# A helical minibinder on the hydrophobic face of an EF-hand protein

The surface covered by the binder was a hydrophobic patch of phenylalanine, leucine, valine and isoleucine side chains, drawn from several helices and bordered by glutamates and lysines. It belonged to an EF-hand domain-containing protein from Basidiomycota, and the 65-residue minibinder met it with its second and third helices. All structures and binding effects described here were computed, not measured, and remain predictions however plausible they seem.

Target sequence: MSGNNAEYREAFALFDKRGTGHVPRESLGELLRSLGQNPTQAEVAELEKTVGATFSYDEFLAVLNRPDGWKPAGTADEFIKGFQVFDKAGNGFIGAGELRYVLTQLGEKMTDEEVDELLKGFPVQDGQINYHSFVRSILSQ

Starting binder sequence: PSSAKVRRVMARHEDEYDPDVEEVLRYYLENSDDASEDELAEVLEELYDLAGFIRFLRYLYRNRR

Each mutant was made from the running best, initially the starting design, and compared with it. All mutations were in the binder.

## The margins of the interface

Tyr59, on the third helix, was changed to Leu. The tyrosine had rested against target Arg33 and Ser34 and formed a hydrogen bond to the Ser34 backbone. Predicted affinity fell, and the mutant could not be placed reliably on the target. A leucine side chain has neither the ring nor the hydroxyl, and probably could not serve this polar margin in the same way.

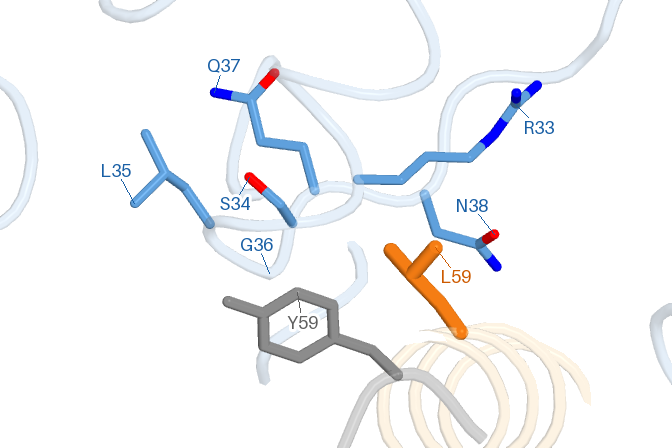
Tyr59 to Leu near target Arg33 and Ser34, with the old side chain in gray, the new one in orange and target residues in blue. In every panel, a dashed line is a polar contact in that particular model; only those that persist from model to model count as bonds in the text.

Glu16 to Thr was combined with Ala51 to Glu. Glu16, in a loop, had only grazed target Thr40 and Ala42, while Ala51 had brushed target Leu106 and Gly107. The result was a predicted loss, with no well-defined binding mode. A carboxylate beside Leu106 may have been costly to bury, but the loop mutation could also have been responsible.

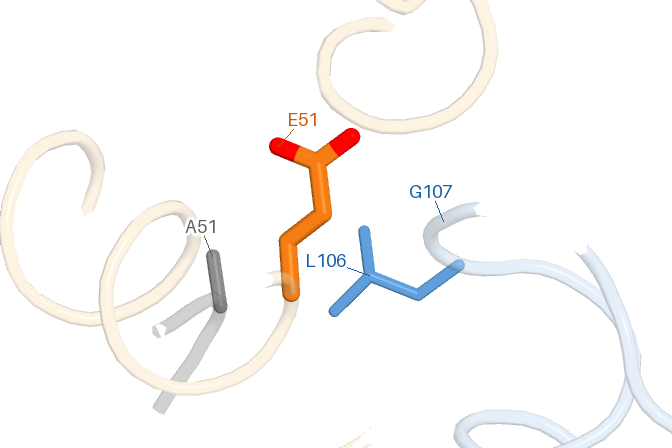
Ala51 to Glu beside target Leu106 and Gly107.

Tyr28 to Ile and Phe56 to Trp replaced two rings, the first in contact with target Val85 and the second with target Ala73 and Leu139. Computed binding stayed about level. Ile28 scarcely reached Val85, and Trp56 kept Ala73 while trading Leu139 for target Gly36 and Asn38. Gains and losses may have cancelled, and neither mutation was kept.

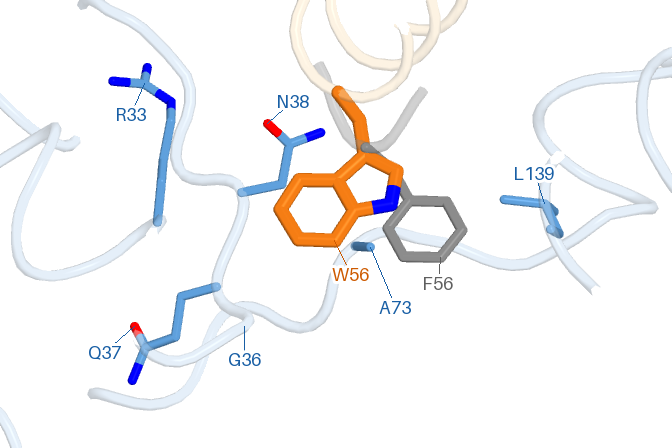
Phe56 to Trp among target Gly36, Asn38, Ala73 and Leu139.

## The hydrophobic face of the third helix

Glu16 to Pro came with Ile54 to Phe. Whereas Glu16 lay at the fringe, Ile54 sat against target Val102, Leu103 and Leu106. Predicted affinity decreased, and no dependable model of the complex emerged. Proline may have strained the loop, or the larger ring may have been crowded in this arrangement; the pair could not distinguish these explanations.

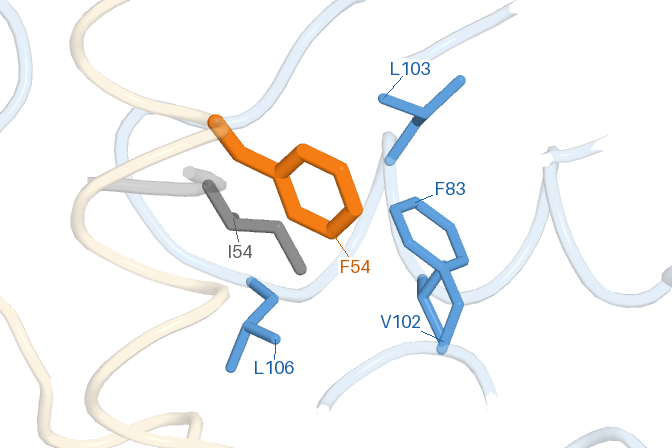
Ile54 to Phe with target Phe83, Val102, Leu103 and Leu106.

Phe53 to Val altered a residue enclosed by target Phe79, Phe83, Phe134, Val135, Ile138 and Leu139. Computed binding went down. Valine retained only Phe79, and binder Phe56 also lost touch with Leu139. The small branched side chain apparently left much of a deep, aromatic pocket unfilled.

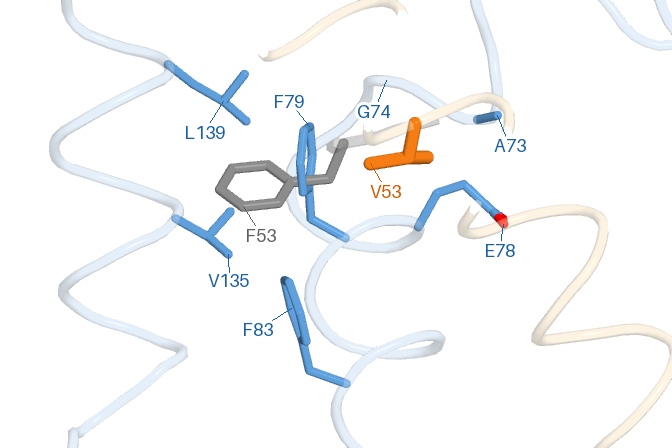
Phe53 to Val among target Phe79, Phe83, Val135 and Leu139.

## The second helix and the acidic rim

Val24 to Leu was paired with Tyr61 to Val. Val24, on the second helix, had touched target Tyr101 and Leu106, and Tyr61 had lain across target Met110, Glu114 and Glu117. Predicted affinity rose, and this mutant became the running best.

The binder shifted on the target. Val61 kept Met110 and Glu114 and reached target Leu118, while Leu24 made only light contact with target Phe86, Val102 and Leu106. Binder Tyr28 gained Phe86 and binder Phe56 gained target Ile138, although the salt bridge from binder Asp20 to target Lys109 disappeared. Better seating of the nonpolar face may have outweighed that exposed ion pair, but neither mutation could be credited alone.

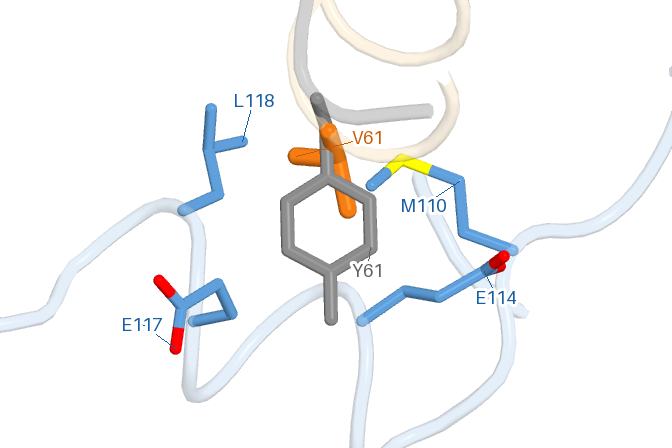
Tyr61 to Val with target Met110, Glu114, Glu117 and Leu118.

Leu24 to Tyr accompanied Arg62 to Lys. Leu24 had only its light contacts, whereas Arg62 formed a salt bridge with target Glu114 and a hydrogen bond to the backbone of target Lys109. Predicted affinity was essentially unchanged, so the running best stood. Tyr24 settled against target Val102 and Leu106, but Lys62 hardly met Glu114. Closer packing at one site may have paid for weaker polar contacts at the other.

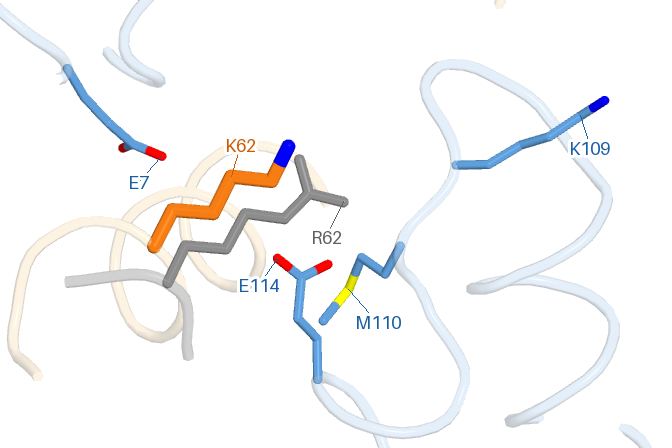
Arg62 to Lys near target Lys109, Met110 and Glu114.

## The central pocket and its charged borders

Glu46 to Arg was made together with Phe53 to His. Glu46 had leaned on target Lys81 and Val85, and Phe53 still filled its pocket. There was a large predicted loss, and the binder's position became uncertain. Histidine is aromatic but polar, and probably suited the oily pocket poorly. Arg46 could also have been repelled by Lys81.

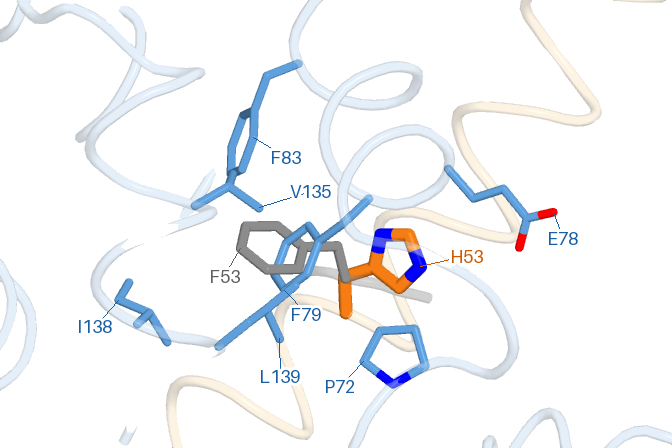
Phe53 to His among target Phe79, Phe83, Val135, Ile138 and Leu139.

Leu24 to Val restored the original residue at that loosely packed site, alongside Arg58 to Lys. Arg58 had touched target Met110 and held target Glu108 through both a salt bridge and a backbone hydrogen bond. Computed binding went down sharply.

The binder shifted again. Lys58 made hydrogen bonds to the backbone of target Glu108 and Lys109 and moved its salt bridge to target Glu114. Val24 met target Phe86 and Leu106, but binder Tyr28 lost Phe86 and binder Leu47 lost target Val85. The altered seating may have mattered, although the contacts did not readily explain so large a loss.

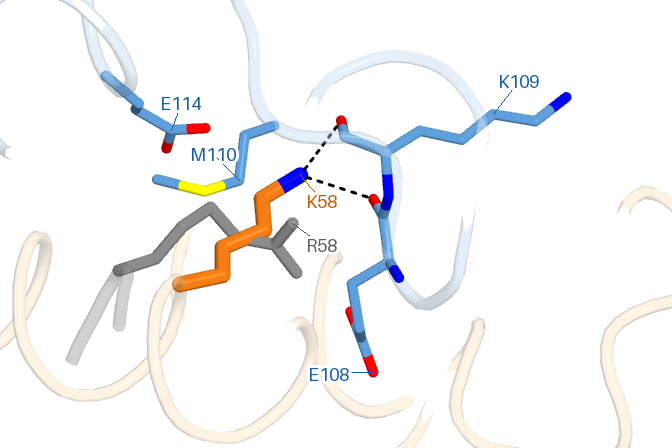
Arg58 to Lys with target Glu108, Lys109, Met110 and Glu114.

Glu23 to Asp was joined to Phe53 to Arg. Glu23 had touched target Leu106 and hydrogen-bonded to the backbone of target Gly107, while Phe53 lay among the pocket's nonpolar side chains. Predicted affinity fell steeply, leaving no trustworthy bound structure. Burial of a charge was the likeliest cause, though the shorter Asp23 may also have missed its hydrogen bond.

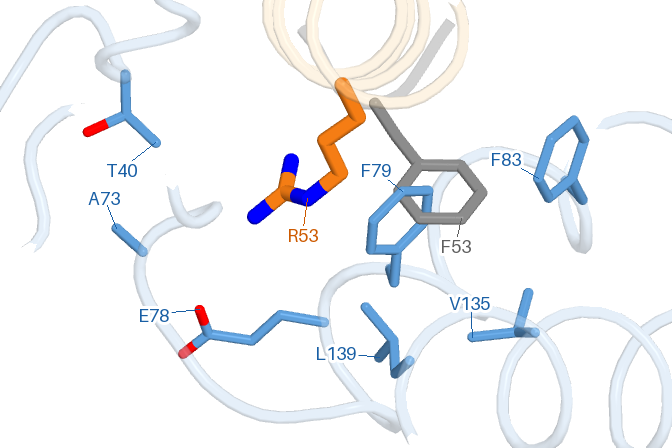
Phe53 to Arg near target Glu78, Phe79, Phe83, Val135 and Leu139.

## The hydrophobic floor beside the pocket

Glu46 to Gly and Leu57 to Val trimmed two side chains. The glutamate had contacted target Lys81 and Val85, and the leucine target Leu118, Phe134 and Ile138. Computed binding hardly moved, and the mutant was not carried forward. Gly46 only skimmed the surface and Val57 kept just Leu118. New contacts elsewhere may have compensated, including a backbone hydrogen bond from binder Gly52 to target Asn38 and contact between binder Phe56 and target Leu139.

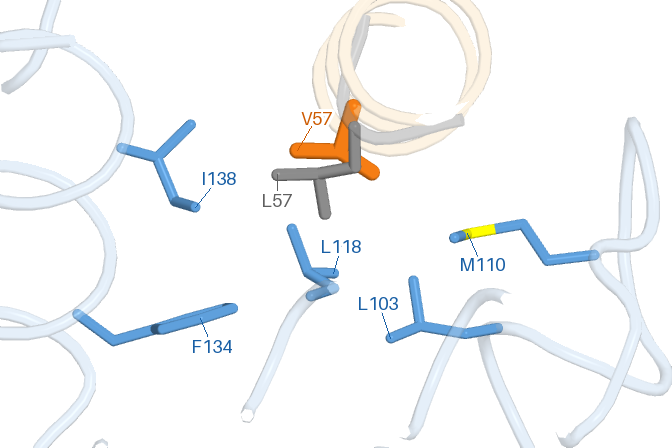
Leu57 to Val with target Leu118, Phe134 and Ile138.

Leu24 to Gln was tested with Leu50 to Phe. Leu24 had brushed target Phe86, Val102 and Leu106, and Leu50 had fitted against target Gly82, Phe83 and Phe86. Predicted affinity decreased greatly, and no settled placement was found. Leucine already lay close to the target helix at Gly82, so a ring may have lacked room. A polar glutamine among nonpolar neighbors offered another explanation.

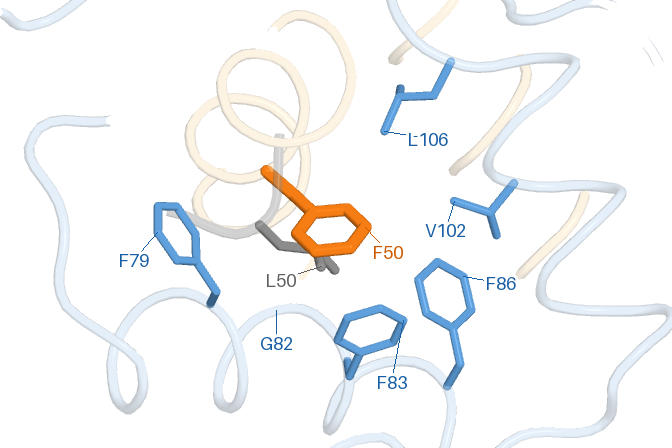
Leu50 to Phe beside target Gly82, Phe83 and Phe86.

Ile54 to Phe was then made alone. In the running best, the isoleucine's only firm contact was target Leu103. Predicted affinity increased, and the mutation was carried forward. The ring kept Leu103 and extended to target Phe83, Leu99 and Val102, apparently filling space that isoleucine had left open. The earlier loss with this same mutation might therefore have come from the accompanying Pro16, or from the binder's different seating before positions 24 and 61 changed.

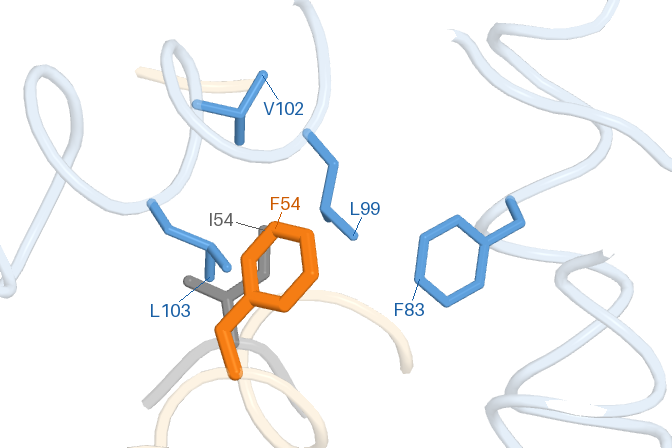
Ile54 to Phe among target Phe83, Leu99, Val102 and Leu103.

## The flanks of the third helix

Leu24 to Trp and Arg62 to Trp replaced the lightly engaged leucine and the arginine paired with target Glu114. A large predicted loss followed. Trp62 still touched Glu114 and hydrogen-bonded to it, but the salt bridge was gone. Trp24 lay against target Val102 and Leu106, while binder Tyr27 lost Val102 and binder Tyr28 lost target Phe86. The missing charge, displacement of these tyrosines by a bulky indole, or both could have been to blame.

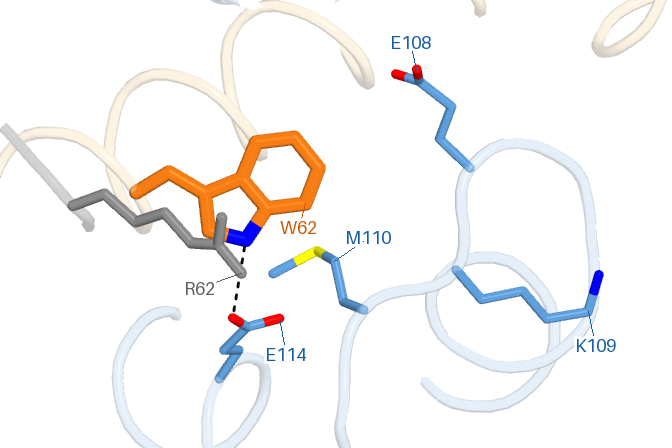
Arg62 to Trp near target Glu108, Lys109, Met110 and Glu114.

Ser32 to Asn was combined with Asp49 to Pro. Ser32, in a loop, had no lasting contact with the target; Asp49 lay against target Glu78 and Phe79, with its charge close to that of the glutamate. Computed binding went up, and both mutations entered the running best. Pro49 kept the same neighbors, Asn32 just reached target Lys88, and binder Leu47 lost target Val85. Relief of charge repulsion was a plausible reason for the gain, although neither mutation was tested separately.

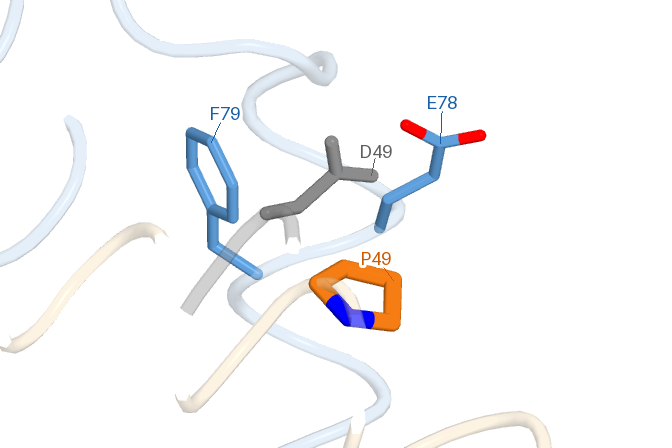
Asp49 to Pro beside target Glu78 and Phe79.

Leu60 to Ile changed the branching of a side chain that touched target Ile138. Predicted affinity held about steady, and Leu60 was retained. Isoleucine kept Ile138 and added target Leu118, suggesting that the site accepted either shape and that the extra contact was worth little.

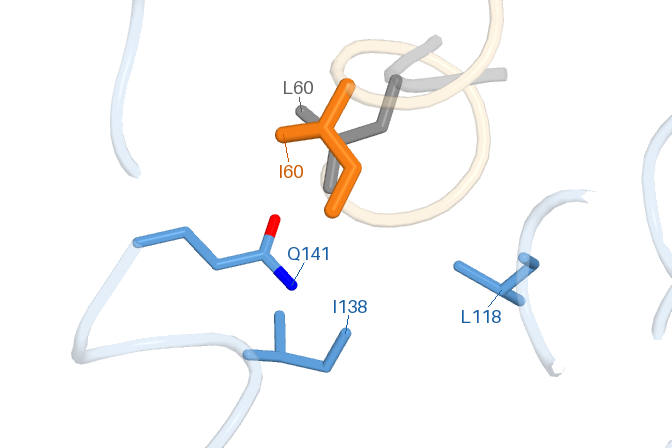
Leu60 to Ile with target Leu118, Ile138 and Gln141.

## The interface as a whole

The best design overall carried Val24 to Leu, Ser32 to Asn, Asp49 to Pro, Ile54 to Phe and Tyr61 to Val. Together they gave a large predicted gain over the start and a confidently modelled interface.

Final binder sequence: PSSAKVRRVMARHEDEYDPDVEELLRYYLENNDDASEDELAEVLEELYPLAGFFRFLRYLVRNRR

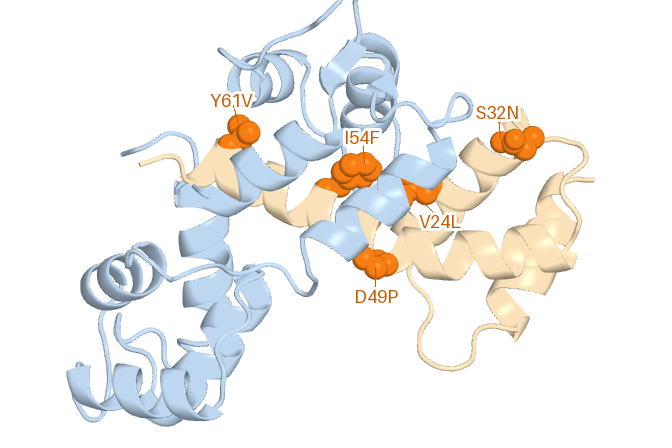
The final complex, with the target in pale blue, the binder in pale orange and the side chains that differ from the start as orange spheres.

The predictions favored a continuous nonpolar face on the binder's third helix, built from Leu50, Phe53, Phe54 and Leu57. Position 53 called for a large hydrophobic ring, since every mutant with a smaller, polar or charged residue there lost predicted affinity. Phenylalanine at 54 was favored in the later seating. Binder Tyr27 and Tyr28 extended this face over target Phe86, and a compact Val61, introduced with Leu24, reached target Leu118.

At the acidic rim, the predictions favored keeping binder Arg58 opposite target Glu108 and a positive residue at 62 near target Glu114, with an uncharged residue at 49 beside target Glu78. These preferences came from paired mutations and were less certain, as were the warnings against a ring at binder position 50, an acid at 51, glutamine or tryptophan at 24, and changes to Glu16. The clearest things to avoid, each a predicted loss on its own in the starting design, were replacing Tyr59 with leucine and shrinking Phe53 to valine.